# A nanobody against a helical face of an MmcQ/YjbR protein

The surface covered by this nanobody is mostly helical, with a patch of leucines and alanines at its center and charged side chains around the rim. It belongs to an MmcQ/YjbR family DNA-binding protein from Candidatus Borkfalkia. Nothing here is measured in an assay: all structures and effects on binding are model predictions.

Target sequence: MDKRALIRTAETFGCAGCDNPFAQDGEMTVFRHRGNKKWFGIYFRVPRRIFGQEEGSEYALNVKCDPALARLLFATYAGIVPAYHMSKTHWITVRLNGSVPAEEIERLLRLSYDIVAPKSRAPAAKNVKKS

Starting nanobody: QVQLQESGGGLVQPGGSLTLSCAASGYLGGTYALGWFRQAPGKENEGVAAIIYGFGLITYADSVKGRFTISRDNAKDTVYLRMNSLKPEDTAIYYCASIKYVRSLGKFFTYWGQGTQVTVSS

In silico complex, binder last:
Amino acid sequence: MDKRALIRTAETFGCAGCDNPFAQDGEMTVFRHRGNKKWFGIYFRVPRRIFGQEEGSEYALNVKCDPALARLLFATYAGIVPAYHMSKTHWITVRLNGSVPAEEIERLLRLSYDIVAPKSRAPAAKNVKKS
Amino acid sequence: QVQLQESGGGLVQPGGSLTLSCAASGYLGGTYALGWFRQAPGKENEGVAAIIYGFGLITYADSVKGRFTISRDNAKDTVYLRMNSLKPEDTAIYYCASIKYVRSLGKFFTYWGQGTQVTVSS
């Protein structure tokens, strides 16, 4: 799974775009919802040590993910970990080296896009997210 | 609103077996995943096994693969976790959770049971 494939996937979402928010650095690509400019994906270089006992760095994808779903994914895939250098709120880092199926990466990117998309009305908060 | 009730926990010797049950009731539309999490003392809540309808797959934590089996009763919204070859490190409170996705809101809602204690001790 590479940057071009992620861009092609995001183009199917309807209101997705991408850009490089740091003028000198083409290494970080942000996927954002065009309607509100919110970030839903970040393609950037991470140290391989976050995935295990490996050296060097590689490109990976950060996306927003529901915390309970994230915990299921962390347990299942060594290539899905809590987000590197991001806010503690609902981001995960996804490895792009083939250890996570491309179809699942595409679904995670779509879910993150949907999470940030504009809403018609927010429901009352559910009192069901406890740990 | 989803209500979840776990059962089947207890004390068992290493190498033993238990089967956990989780009965789900209430409005069940929009269920994205249904499965089991656990929390050992001093540790974070972790996923154990789940049926992820949104991905069309069943998943297991690496630490339980080959020992635990998740299954669902076709006639009702009950999920089971059969746990074989239990080890002391499996000692935890086990929680059933239902993860719902409401597309019109772009939001997930997670409903938790109260938990059932599994203790593996010699």

Residues are numbered sequentially along each chain, without an antibody numbering scheme. The nanobody's framework lies against the target stretch from A68 to T76, while its binding loops, CDR1 to CDR3, also reach the stretch from E104 to I115. Every substitution is in the binder, and each variant is built on and compared with the incumbent, the best design so far.

## CDR3 and the target's charged rim

The first variant changes L to F at position 105, F to S at 108 and F to Y at 109. Binder F108 packs against target D66 and L111, L105 grazes target K119, and F109 has no stable contact. My read on this trio is a probable large loss in affinity. The model finds no reliable binding pose. Replacing a ring with a small polar serine may leave L111 uncovered, although the other substitutions could also contribute.

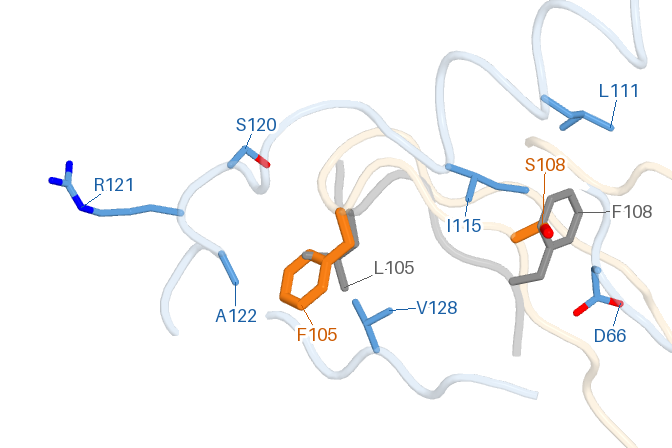
Binder F to S at 108 and L to F at 105 are shown with target D66, L111 and I115, with old side chains gray, new ones orange and target residues blue. These views use one predicted model apiece and draw its polar contacts as dashes; the description keeps to bonds found in a majority of the models.

The next variant combines Y to N at position 101 with F to I at 109. Binder Y101 hydrogen-bonds to target D114, whereas F109 makes no lasting contact. In terms of predicted binding, the pair is a long step backward from the incumbent. No dependable pose emerges. Asparagine can donate a hydrogen bond, but it may be too short to take the place of the tyrosine.

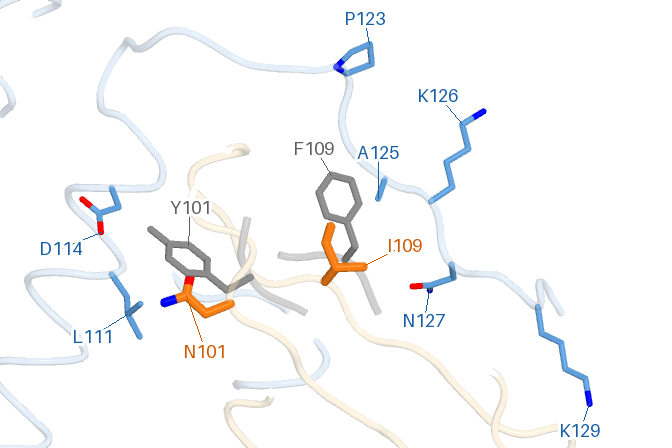
Binder Y to N at 101 and F to I at 109 are shown with target residues including L111 and D114.

Another changes T to S at position 59 in CDR2, G to W at 106 and F to P at 109. Binder T59 packs against and hydrogen-bonds to target T76, G106 brushes target D114, I115 and K119, and F109 is free of steady contacts. Binding-wise, this variant is predicted to be severely impaired. Its placement is uncertain. Losing a flexible glycine while gaining a rigid proline could reshape CDR3.

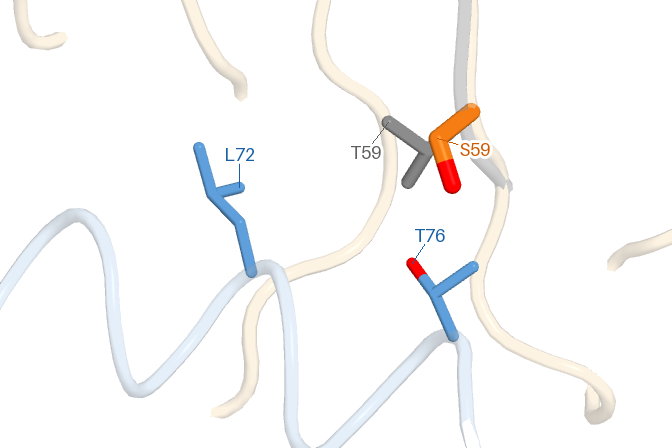
Binder T to S at 59 is shown with target L72 and T76, with the variant laid onto the incumbent's pose.

## CDR2 and the central leucines

In CDR2, G changes to Y at position 56 and L to N at 57. Binder G56 has no regular partner, and L57 lightly touches target Y77 and E104. These substitutions are predicted to compromise affinity for the target. The new Y56 packs against target E104, R107 and L108, but N57 holds no steady contact and the pose shifts. Binder Y60 gains a backbone hydrogen bond to target T76, while binder T59 stops packing there. The added ring may be accommodated only at the expense of the overall fit.

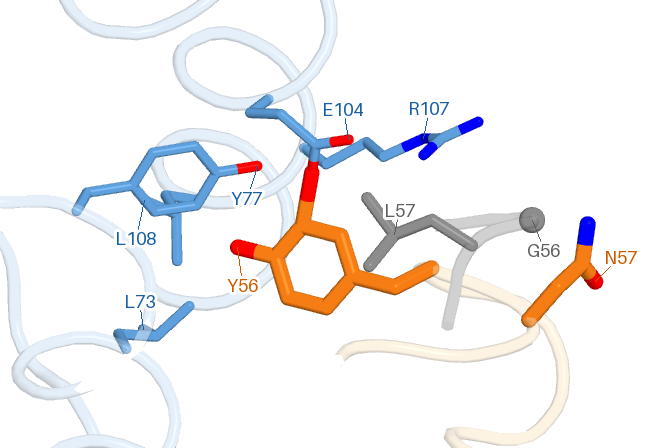
Binder G to Y at 56 and L to N at 57 are shown with target Y77, E104, R107 and L108.

A CDR3 variant changes I to R at position 99, Y to H at 101 and F to S at 109. Binder I99 rests on target A68 and Y101 bonds to target D114, while F109 has no fixed partner. The thing to know about this combination is that it is expected to weaken the interaction greatly. The model cannot place it with confidence. A long, charged arginine seems ill suited to the nonpolar surface at A68, though its effect is not isolated.

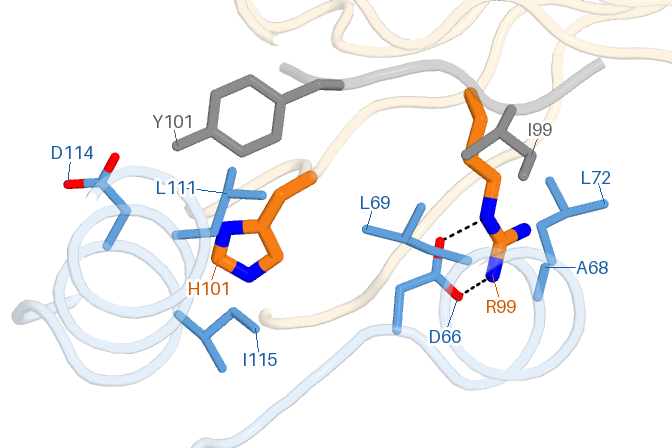
Binder I to R at 99 and Y to H at 101 are shown with target A68, L69, L111 and D114.

The next set is F to L at position 55, L to I at 57 and L to S at 105. Binder F55 packs against target E104, R107 and L108 and makes a backbone hydrogen bond to R107. Binder L57 skims target Y77 and E104, and L105 skims K119. My read is that there is probably no real difference in affinity. L55 keeps the hydrogen bond and packing at R107 but gives up the packing on E104 and L108, while I57 and S105 remain marginal. Leucine may preserve enough of the hydrophobic fit, or its companions may offset a loss. The incumbent stays.

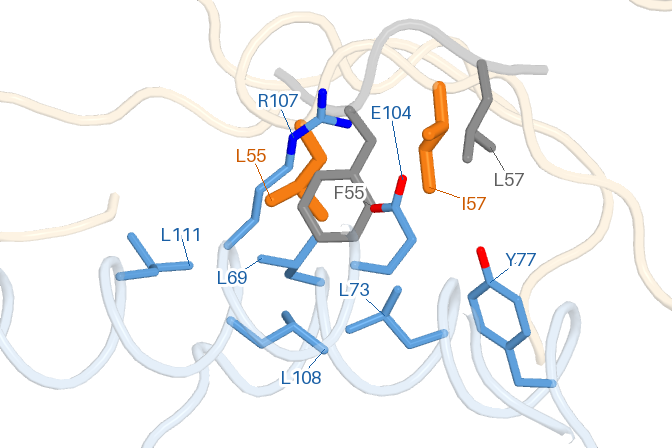
Binder F to L at 55 and L to I at 57 are shown with target Y77, E104, R107 and L108.

Another variant pairs F to I at position 55, the ring against target E104, R107 and L108, with L to V at 105, which just reaches target K119. In terms of modelled binding, it falls far behind the incumbent. No trustworthy pose is found. Both new residues branch next to the backbone, unlike leucine, and may distort their loops.

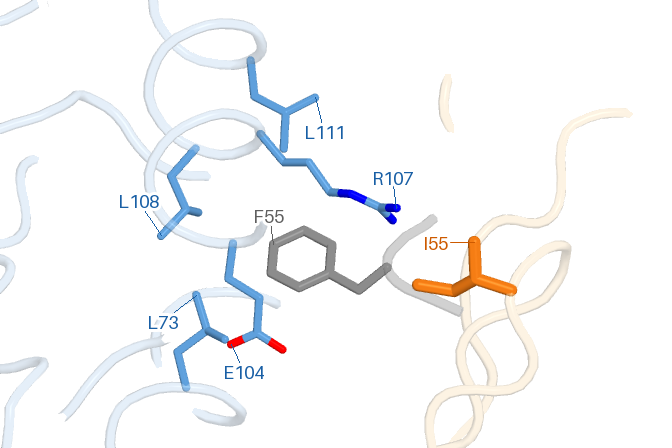
Binder F to I at 55 is shown with target E104, R107 and L108, with the variant laid onto the incumbent's pose.

Next come F to H at position 55 and T to N at 59, replacing the binder's ring beside target R107 and L108 and its hydrogen-bonding partner for target T76. Binding-wise, the variant is computed to be heavily impaired. Its pose is unresolved. Histidine may be too polar for the surface near L108, and asparagine may not reproduce threonine's compact fit.

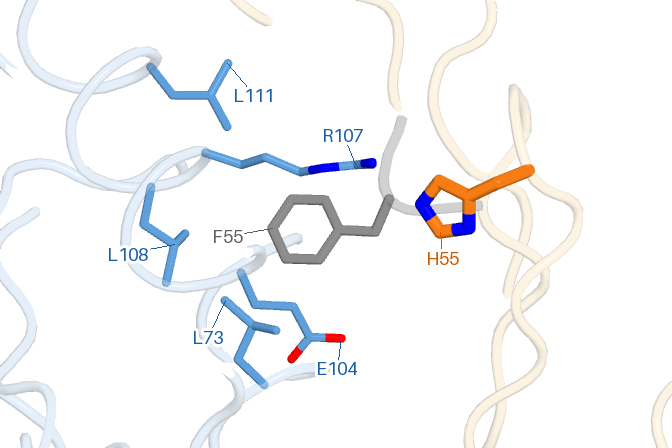
Binder F to H at 55 is shown with target E104, R107 and L108, with the variant laid onto the incumbent's pose.

## The loop flanks and target A68

One variant changes G to D at position 54, G to N at 106 and T to N at 110. Binder G54 grazes target R107, G106 grazes D114, I115 and K119, and T110 packs on A68. The substitutions are predicted to compromise affinity sharply. Even so, D54 forms a salt bridge with target R107, and N106 packs on D114 and hydrogen-bonds to the target backbone at A117 and P118. Meanwhile N110 only brushes D66 and A68, and binder F55 loses its backbone bond to R107. Exposed polar contacts compete with water, so they may not repay the lost packing or any strain from replacing glycines.

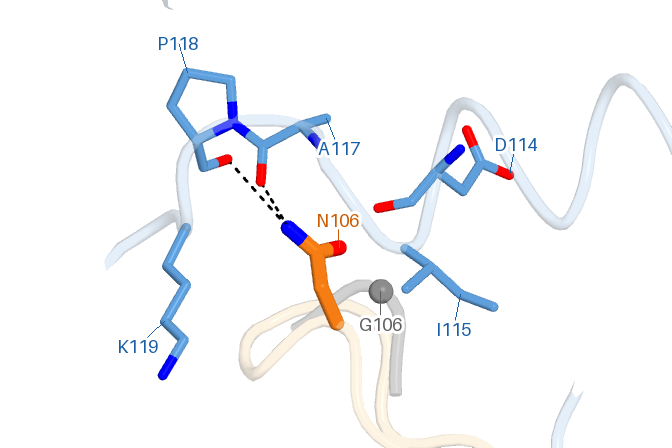
Binder G to N at 106 is shown with target D114, I115, A117, P118 and K119.

The following variant changes F to Y at position 55, L to P at 105 and Y to W at 111. Binder F55 lies against target E104, R107 and L108, L105 is at the fringe by target K119, and Y111 has no persistent contact. The point to note is that this set is expected to weaken the interaction drastically. No convincing pose results. The added hydroxyl may fit poorly, or proline may bend CDR3 unfavorably.

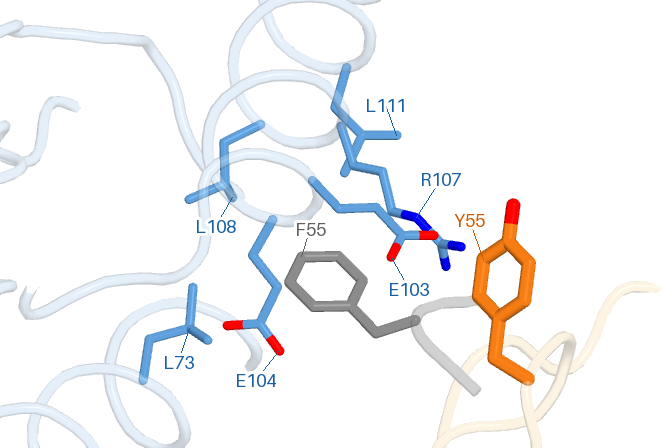
Binder F to Y at 55 is shown with target E104, R107, L108 and L111, with the variant laid onto the incumbent's pose.

Within CDR3, I changes to V at position 99, L to M at 105 and F to W at 109. Binder I99 sits on target A68, L105 glances off K119, and F109 holds no steady contact. My read on these conservative substitutions is a probable steep loss in affinity. The model settles on no reliable pose. Every variant altering F109 has fared this way, which suggests that it supports the loop's shape, although it is never changed alone.

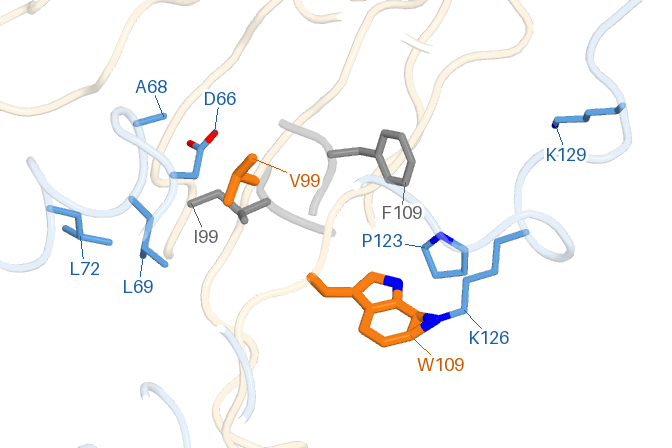
Binder I to V at 99 and F to W at 109 are shown with target D66, A68, L69 and L72.

## The aromatic residues around target L111

The next variant has Y to W at position 32 in CDR1 and Y to S at 111 in CDR3. Binder Y32 packs on target L69 and L111, while binder Y111 has no regular contact. In terms of predicted binding, this is a major step backward. W32 packs on the same leucines and S111 stays out of steady contact, so the contacts do not explain the result. Crowding by tryptophan or lost support within the nanobody are both possible.

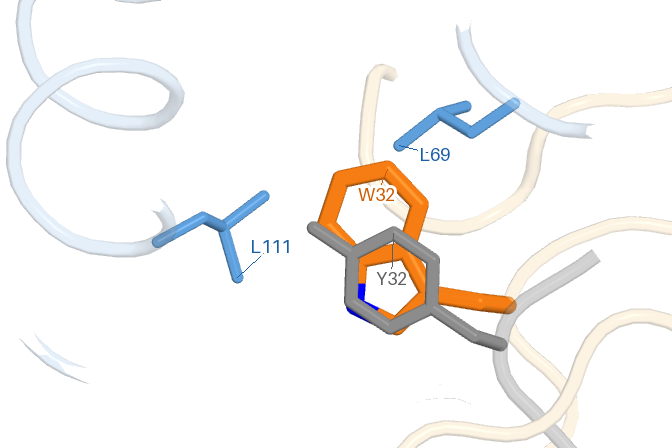
Binder Y to W at 32 is shown with target L69 and L111.

Another combines G to N at position 30, L to I at 57 and Y to F at 101. Binder G30 has no stable contact, L57 lightly touches target Y77 and E104, and Y101 hydrogen-bonds to target D114. Binding-wise, the variant is predicted to be improved. F101 now packs against D114 and I115, I57 packs on E104, and N30 remains without a partner. Framework residue N45 loses its backbone bond to target R71. Nonpolar packing at 101 may be worth more than the hydroxyl's hydrogen bond, but no single substitution can take the credit. All three are carried forward in the new incumbent.

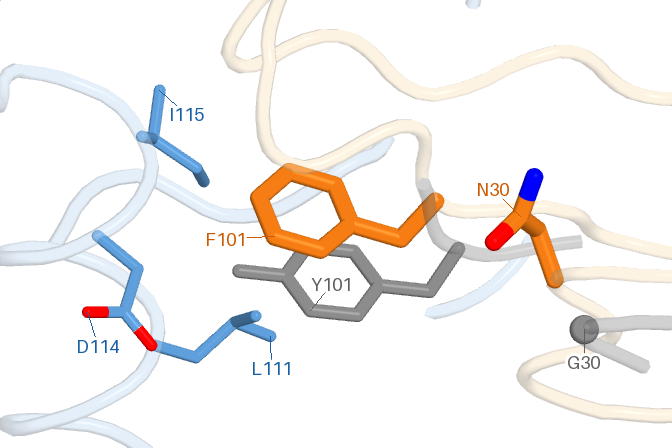
Binder Y to F at 101 and G to N at 30 are shown with target L111, D114 and I115.

On that background, Y changes to F at position 32 and L to S at 105. Binder Y32 lies on target L69 and L111, and L105 only brushes target K119. The pair is predicted to boost affinity for the target. F32 and S105 keep those same contacts, while binder F101 gains packing on target L111 and binder I52 loses it on L69. Removing the hydroxyl may let the rings settle more closely around L111, and serine may suit an exposed position better than leucine. Both substitutions are kept, making this the incumbent.

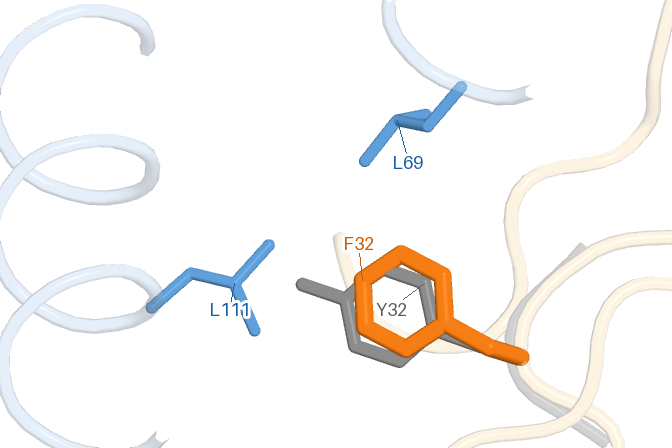
Binder Y to F at 32 is shown with target L69 and L111.

A further variant changes I to Q at position 57, S to R at 104 and F to G at 108. In the incumbent, binder I57 grazes target E104 and R107, S104 grazes K119, and F108 packs on D66, L111 and I115. The thing to know is that this set is expected to weaken the interaction severely. No credible pose remains. As with serine at 108, losing the ring probably uncovers hydrophobic surface, and arginine near K119 could add repulsion.

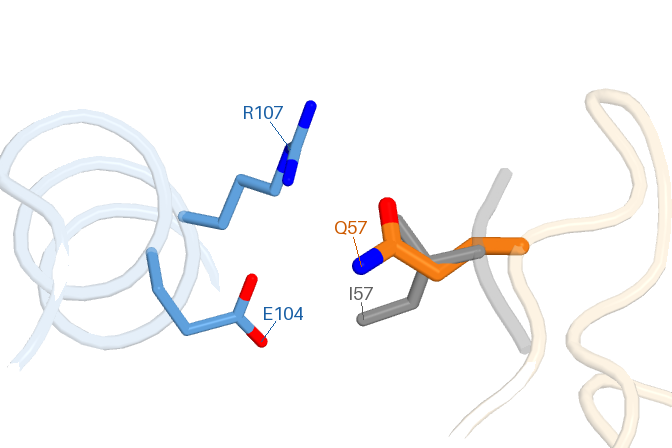
Binder I to Q at 57 is shown with target E104 and R107, with the variant laid onto the incumbent's pose.

## What this surface asks of a binder

The best design carries G to N at position 30, Y to F at 32, L to I at 57, Y to F at 101 and L to S at 105. It is predicted to bind far better than the starting nanobody, with a confidently modelled interface.

Final nanobody: QVQLQESGGGLVQPGGSLTLSCAASGYLGNTFALGWFRQAPGKENEGVAAIIYGFGIITYADSVKGRFTISRDNAKDTVYLRMNSLKPEDTAIYYCASIKFVRSSGKFFTYWGQGTQVTVSS

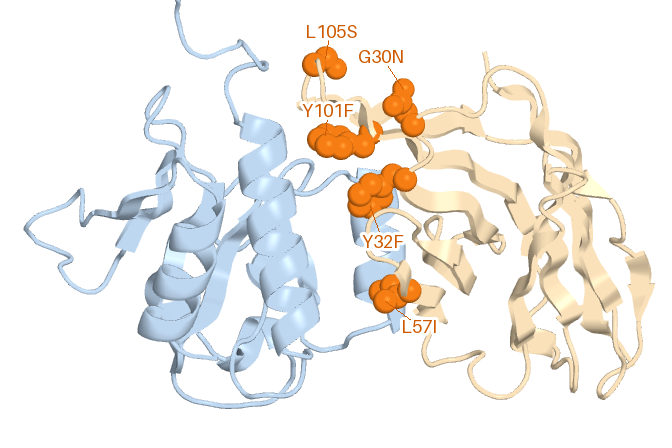
The whole final complex is shown with the target pale blue, the binder pale orange and the side chains that differ from the start as orange spheres.

The predictions favor hydrophobic rings around target L111. Binder F32, F55, F101 and F108 all pack on it, extending to target L69, L108 and I115, and only position 55 accepts leucine in a tested combination. Target A68 and L72 are covered by largely nonpolar side chains: binder F37, A50, I99 and T110. Nearby, binder T59 packs on target T76 and A61 on A75. Polar contacts sit at the edges, where binder Y60 and D62 make backbone hydrogen bonds to target T76 and A75, and binder R103 forms a salt bridge with target D114.

The predictions also favor keeping F109 and the glycines at 54, 56 and 106, with a nonpolar residue at 57 and serine at 105. They discourage small or polar replacements for the central rings, extra bulk at 32, prolines in CDR3, and new polar bonds gained at the cost of existing packing. Because every variant combines substitutions, these preferences are inferences from the overall pattern.